Side-chain replacements in a minibinder designed against shikimate kinase

The target was a bacterial shikimate kinase, an enzyme of the pathway that supplies aromatic amino acids. The binder was a helical miniprotein of 67 residues.

Target sequence: MKEKEMHGKDEKLSNPHIFDYNIVLIGFMGAGKSTVASYMHKTFSMEIIEMDQVIVEQQGMSIPEIFEKHGEEYFRNLETQLLIDLQERKNVIISCGGGVALRERNVREMKKNGRVVLLTASPETILERVKDCDDRPLLNGAKNVEHITKLMDARRPKYEAAADIIIATDGKSASEICREIVGKLQEA

Starting binder sequence: MSSFKEIVESLLKEFIENGINAGSLLKEMVLFFYGEYASEFAKMALKVEKASSKEEIIKIFEEFINQ

Computed backbone of the complex, before any changes:
Amino acid sequence: MKEKEMHGKDEKLSNPHIFDYNIVLIGFMGAGKSTVASYMHKTFSMEIIEMDQVIVEQQGMSIPEIFEKHGEEYFRNLETQLLIDLQERKNVIISCGGGVALRERNVREMKKNGRVVLLTASPETILERVKDCDDRPLLNGAKNVEHITKLMDARRPKYEAAADIIIATDGKSASEICREIVGKLQEA
Amino acid sequence: MSSFKEIVESLLKEFIENGINAGSLLKEMVLFFYGEYASEFAKMALKVEKASSKEEIIKIFEEFINQ
């Protein structure tokens, strides 16, 4: 048996990993949820559940159409019901829209078979990620920074209360963030 | 706390300056907020879904800013 040839692979996190629970990603827009979810999917062959996409597919209409036809409460109950249904799954990545963790019942349902991972980023990092032009002066958009900061601050207490682990994404690659997530979850 | 008008003005600047898809941007606002703001962003998003030009989208944003 040639064990050294088996160890010649450089993929220390490339082996299939099976969590007995789900990984629930929460955070402000631009914090890196989709990037991290995509990396984990490719690296661990985990399924990604994008909650808003599933709801649109199940309802056969866009979220604005759901609001028009059925109202906001109906939509928010679809979010809650999806979290309940996903308790039957394990080893999937659940990516939440920005408001999902603000409803306390949703947080309770997430934790029944999941670990909640809050991804954070500074307002400056979020703005940098949404801009493709690297020769533009960023400080001239001071009013947009103020609004984003206020939105993030209003949500921070509920996000932090929901989280089982908190991962800052500023200055980190997707692989670094993913290794940090897996490491913290395995320490439990 | 930012008012609805202030947020819409900021989103319009992002749309114009950075070319971000207005429908995607408004959907993120619907997902993020609850209550009256979410309902207003949903109304905007629905109109933007039916728009066929950048000029129509700008008009929609301006309607909601000026209400």

The site on the target comprised a glycine-rich loop (Gly97 to Gly99), a helical flank running from Ile63 to Arg76, and an opposing flank that included Lys131, Asn144, His147, Leu151 and Arg155. All structures and binding outcomes described here are computational estimates, and none was measured. Each candidate carried one or more replacements in the binder and was compared with the running best, initially the starting design.

The first candidate carried Phe33→Tyr, in the loop after the binder's second helix. The phenylalanine lay against target Leu151, and its backbone hydrogen-bonded to target Arg76. The modelled interaction became weaker. Tyrosine kept the backbone bond but rested on target Arg155 instead, while binder Lys27 lost its salt bridge to target Asp52. Accommodating the hydroxyl may have shifted the binder.

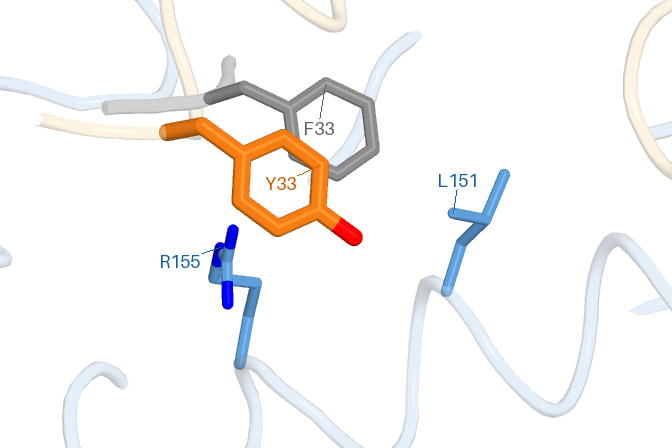
Phe33→Tyr near target Leu151 and Arg155, with the old side chain gray, the new one orange and target residues blue. Only one of the repeated predictions is pictured each time, with dashes for its possible hydrogen bonds; the text goes by what most predictions agree on, which may be fewer bonds.

Glu28→Asp, Tyr34→Trp and Ala45→Pro were made together. Glu28 had touched target Met29, and Ala45 target Pro64; Tyr34 had packed against target Arg76, Gly99 and Leu102 and hydrogen-bonded to the Gly99 backbone. The modelled interaction was far weaker, and no reliable binding geometry emerged. Proline could have disrupted the third helix, or tryptophan crowded the tyrosine's site, but the effects could not be separated.

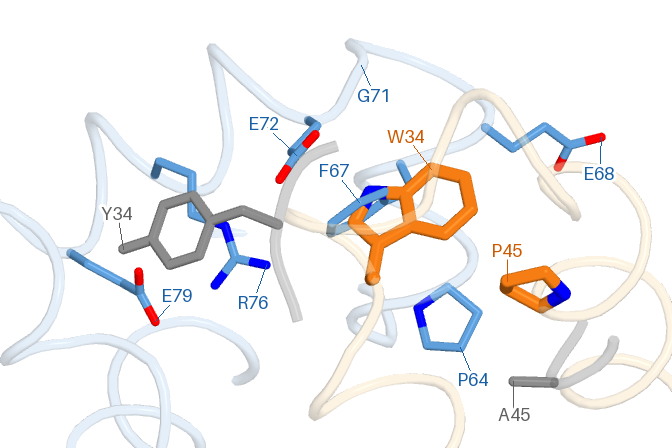
Tyr34→Trp and Ala45→Pro, overlaid on the earlier design's pose, near target Pro64, Phe67, Glu72 and Arg76.

Asn18→Glu altered a residue of the first helix that only grazed target Lys131 and Arg136. This weakened the modelled interaction. The glutamate made marginal contact with target Arg136, Leu139 and Asn140, and binder Lys13 came near the like charge of target Lys143. The new acid apparently found no firm partner in this setting.

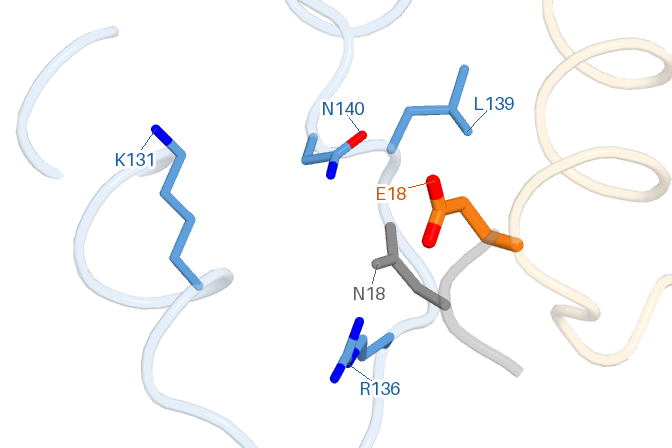
Asn18→Glu beside target Lys131, Arg136, Leu139 and Asn140.

Another candidate combined Glu17→Lys, Leu31→Ser and Ala42→Leu. Glu17 had just reached target Arg136, and Ala42 had rested on target Phe67. Leu31, in the second helix, had packed against target Asp52, Ile63 and Phe75, with backbone hydrogen bonds to Arg76 and Gly99. A much weaker modelled interaction resulted, with no dependable pose. Serine would probably leave the leucine's pocket underfilled, although charge reversal at 17 or bulk at 42 could also have contributed.

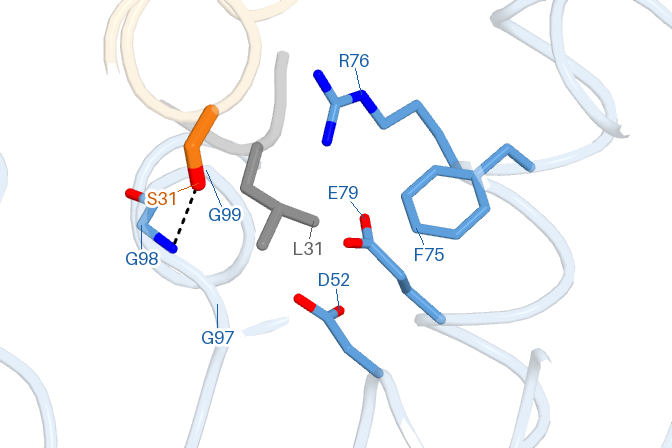
Leu31→Ser among target Asp52, Phe75, Arg76 and Gly97 to Gly99.

Tyr34→Leu replaced the loop residue that lay against target Arg76 and Leu102 and bonded to the Gly99 backbone. The modelled interaction weakened. Leucine still touched Arg76 and Leu102 but lost Gly99, and binder Leu31 lost its backbone bond to Arg76. Hydrophobic bulk alone thus seemed a poor substitute for a ring that holds a hydroxyl against the glycine-rich loop.

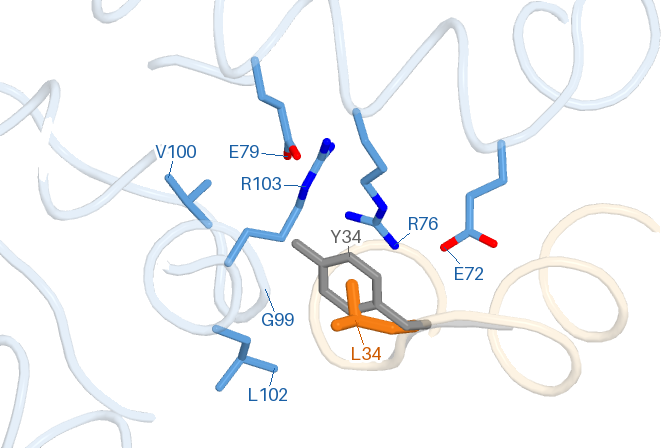
Tyr34→Leu near target Arg76, Gly99 and Leu102.

Ser10→Met, Glu14→Leu and Asn18→Glu changed three successive turns of the first helix. Ser10 had skimmed target Asn144 and His147, Glu14 had hydrogen-bonded to Asn144, and Asn18 had lain at the edge of target Lys131 and Arg136. The modelled interaction grew stronger, and this candidate became the running best. Met10 packed against target Asn144, His147 and Ile148, Leu14 lightly touched Leu127 and Asn144, and Glu18 formed a salt bridge with Lys131. Since Asn18→Glu had been unfavorable alone, the gain probably required one or both hydrophobic replacements, which may have seated the helix more closely.

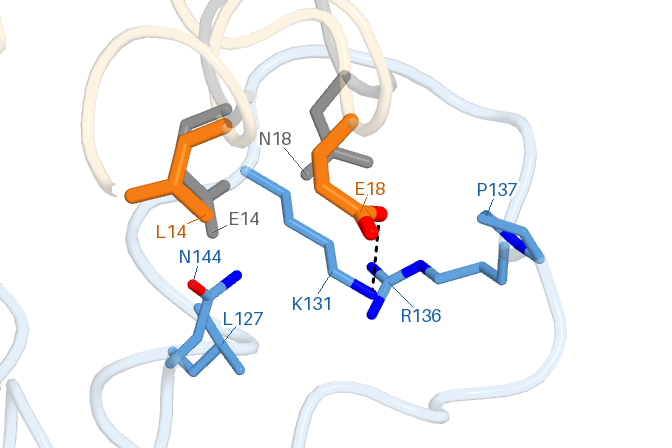
Asn18→Glu and Glu14→Leu near target Leu127, Lys131 and Asn144.

Phe32→Met was then tested at the end of the second helix, where the ring contacted target Phe28, Leu151 and Arg155 and the backbone bonded to Arg155. The replacement strengthened the modelled interaction and was carried forward in the new running best. Methionine kept Phe28 and both Arg155 contacts but no longer touched Leu151. No added contact explained the gain; a flexible hydrophobic chain may simply have fitted better than a rigid ring.

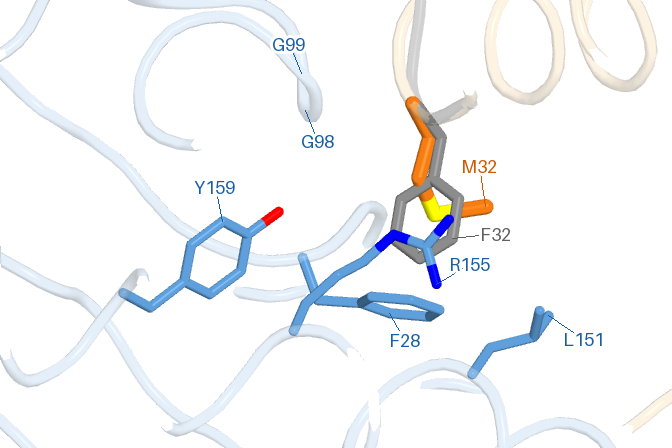
Phe32→Met among target Phe28, Leu151 and Arg155.

Met1→Arg changed the binder's amino terminus, which brushed target Lys150. The modelled interaction was essentially unchanged, and the replacement was not kept. Arginine made no lasting contact with the target, as might be expected at an exposed chain end.

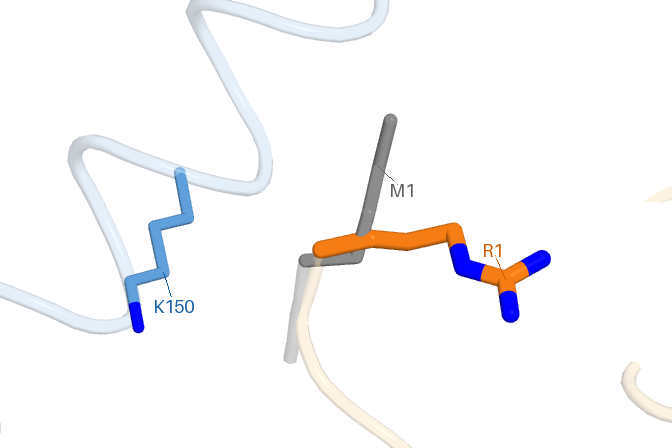
Met1→Arg near target Lys150.

In the third helix, Glu49→Ser removed a side chain that hydrogen-bonded to target Ser62, touched Pro64 and lay near the like charge of Glu65. The modelled interaction remained about the same, so the running best stood. Serine had no persistent target contact, and binder Leu46 lost its packing against Pro64 and Glu65. Relief of charge repulsion may have offset these losses, or this edge may have contributed little.

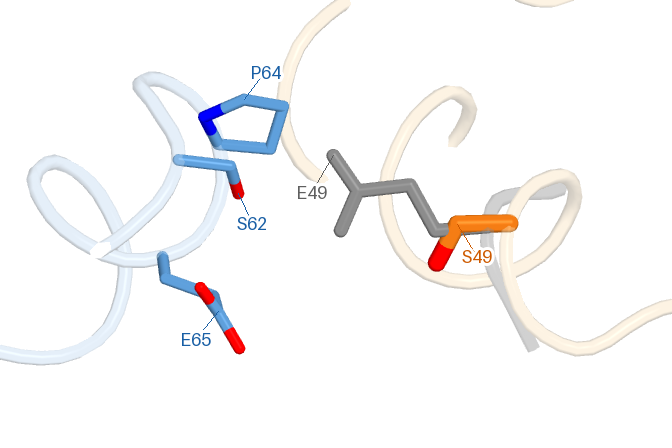
Glu49→Ser beside target Ser62, Pro64 and Glu65.

Met10→Ile, Met32→Gln and Glu49→Gln were introduced together. Met10 had covered target Asn144, His147 and Ile148, Met32 had lain against target Phe28 and Arg155, and Glu49 had bonded to target Ser62. The modelled interaction came out weaker. Ile10 reached only His147, and binder Ser2 and Glu6 lost their contacts with that histidine. Gln32 kept its packing and gained a hydrogen bond to target Tyr159 but lost the backbone bond to Arg155, while Gln49 still bonded to Ser62. Shorter reach at 10 and polarity at 32 were both plausible causes.

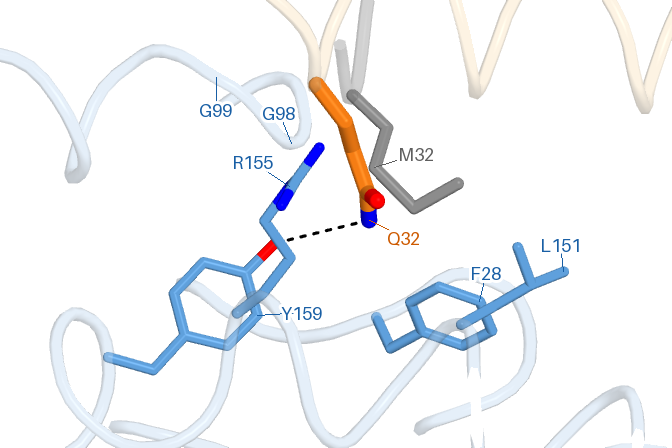
Met32→Gln near target Phe28, Gly98, Arg155 and Tyr159.

The next candidate carried Ser2→Leu, Val30→Thr and Glu49→Asn. Ser2 had hydrogen-bonded to target His147 and Glu49 to target Ser62; Val30 had packed against target Phe67, with a backbone bond to Arg76. The modelled interaction hardly moved, and none of the three was retained. Leu2 lay against target His147, Lys150 and Leu151, whereas Asn49 scarcely reached Pro64. Thr30 preserved both valine contacts, probably because the two side chains share a branched shape.

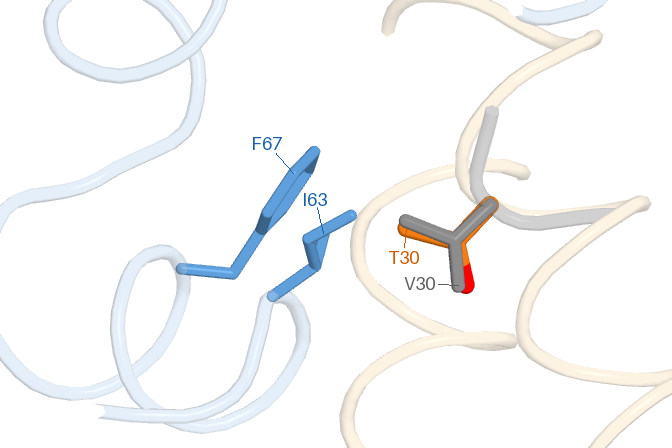
Val30→Thr beside target Ile63 and Phe67.

Gly35→Lys added a side chain to a loop residue whose backbone hydrogen-bonded to target Glu72. The result was a weaker modelled interaction. The backbone bond survived, but lysine formed no salt bridge with the nearby target acids, and binder Ser2, Glu6 and Met10 each lost a contact. The turn may depend on backbone angles that glycine adopts most easily.

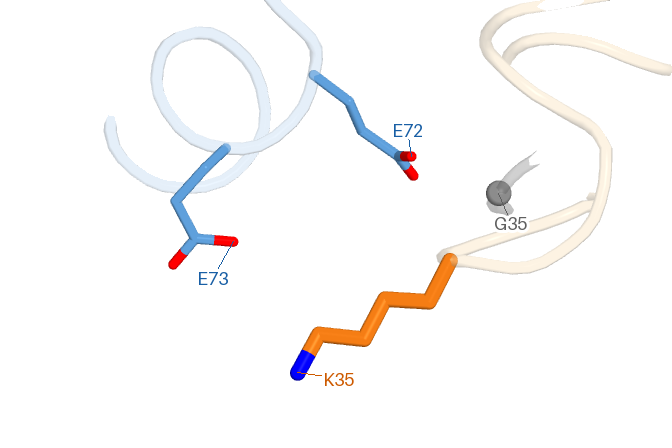
Gly35→Lys near target Glu72 and Glu73.

Leu31→Pro, Met32→Tyr and Phe33→Tyr altered three consecutive residues. Leu31 had packed against target Asp52, Phe75 and Gly97, Met32 against Phe28 and Arg155, and Phe33 against Leu151 and Arg155, and all three had made backbone hydrogen bonds to the target. The modelled interaction became far weaker. In a shifted pose, Pro31 touched target Gly98 and Gly99, Tyr32 lay against Leu102 and Ala154, and Tyr33 only grazed Ala154. The backbone bonds were all gone, suggesting that proline, the larger rings or both had displaced this segment.

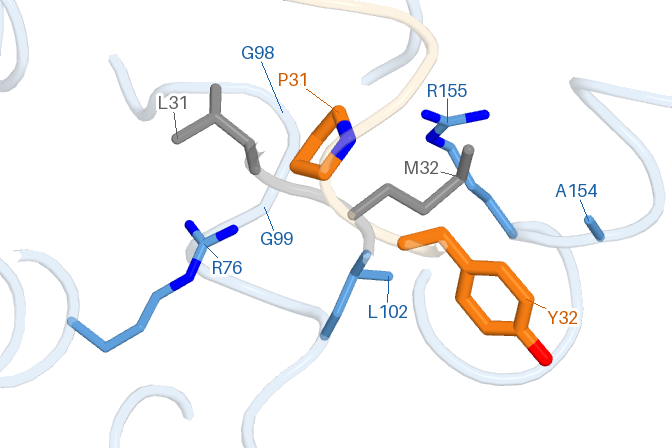
Leu31→Pro and Met32→Tyr, with the old binder overlaid on the new pose, near target Gly98, Gly99, Leu102 and Ala154.

Leu31→Phe, Phe33→Ile and Ser39→Ile were also combined. Leu31 had occupied the pocket beside target Phe75, Phe33 had packed against target Leu151 and Arg155, and Ser39 had lightly touched target Phe67 and Glu72. The modelled interaction weakened sharply. Phe31 kept the leucine's contacts and added target Ile63 and Gly98, while Ile39 remained peripheral. Ile33 lost both its packing and its backbone bond to target Arg76, making it the likeliest cause, although crowding by Phe31 could not be excluded.

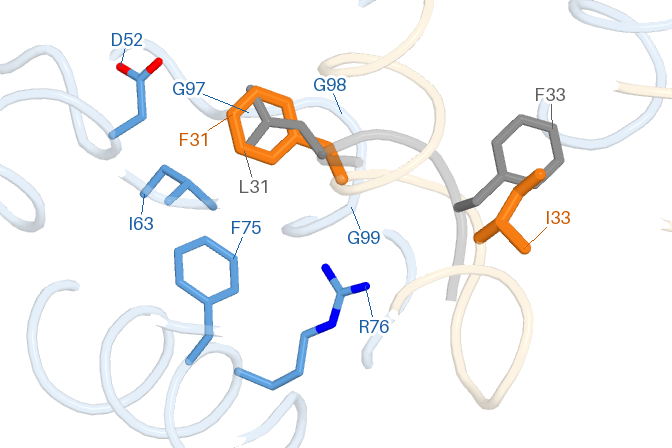
Leu31→Phe and Phe33→Ile near target Asp52, Ile63, Phe75 and Arg76.

Glu49→Asn was examined alone, again replacing the acid next to target Ser62, Pro64 and Glu65. The modelled interaction showed no appreciable change, and glutamate was retained. Asparagine lost the Ser62 bond and only brushed Pro64. Together with the serine result, this suggested that the bond offered little net benefit.

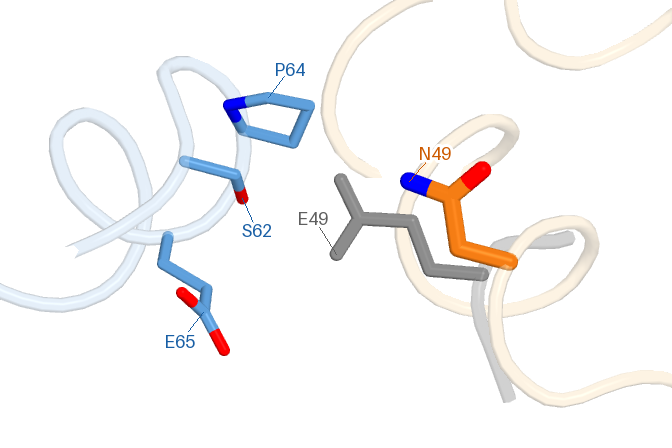
Glu49→Asn beside target Ser62, Pro64 and Glu65.

Glu18→Arg, Phe33→His and Gly35→Tyr made up a further candidate. Glu18 had rested on target Lys131, Phe33 had packed against target Leu151 and Arg155, and the Gly35 backbone had bonded to target Glu72. The modelled interaction was much weaker. Arg18 still touched Lys131, now pairing like charges, and His33 kept only faint contacts, without the backbone bond to target Arg76. Tyr35 added hydrogen bonds to target Glu73 and Arg103, but these apparently could not offset the other changes.

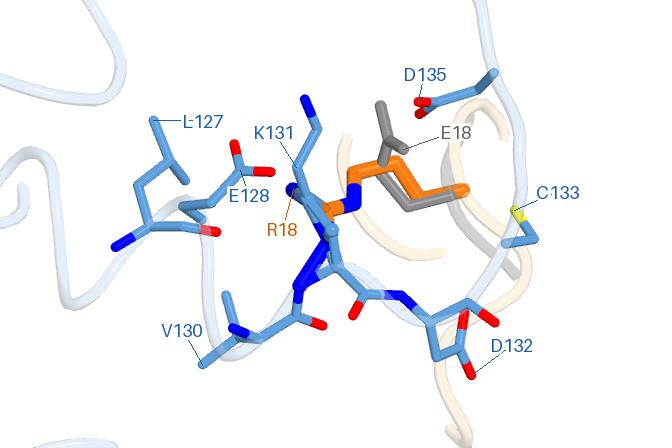
Glu18→Arg near target Val130, Lys131 and Asp132.

The best design overall carried Ser10→Met, Glu14→Leu, Asn18→Glu and Phe32→Met. Its modelled interaction was far stronger than that of the starting design, and its interface was predicted with confidence.

Final binder sequence: MSSFKEIVEMLLKLFIEEGINAGSLLKEMVLMFYGEYASEFAKMALKVEKASSKEEIIKIFEEFINQ

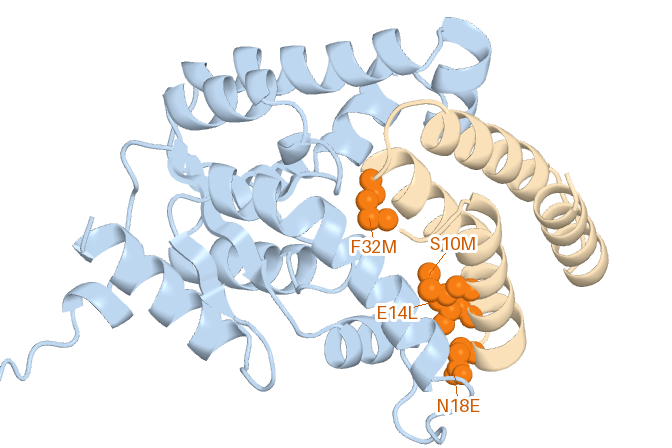
The final complex, with the target pale blue, the binder pale orange and the side chains that differ from the start as orange spheres.

For this target, the predictions favored an interface centered on binder residues 30 to 35, whose backbone bonded to target Glu72, Arg76, Gly99 and Arg155. They favored leucine at 31 beside target Phe75, flexible methionine at 32 against Phe28, phenylalanine at 33 against Leu151 and Arg155, tyrosine at 34 reaching Gly99, and glycine at 35. On the first helix, they favored hydrophobic residues at 10 and 14 together with an acid at 18 facing target Lys131, a benefit seen only in combination. Positions 1 and 49 were tolerant, and 2 and 30 appeared so when changed together with 49. The predictions argued against replacing Phe33, Tyr34 or Gly35 and, less certainly because other replacements accompanied them, against exchanging Leu31 or placing proline in the contacting helices. Additional contacts did not ensure stronger predicted binding, particularly when the central backbone hydrogen bonds were lost.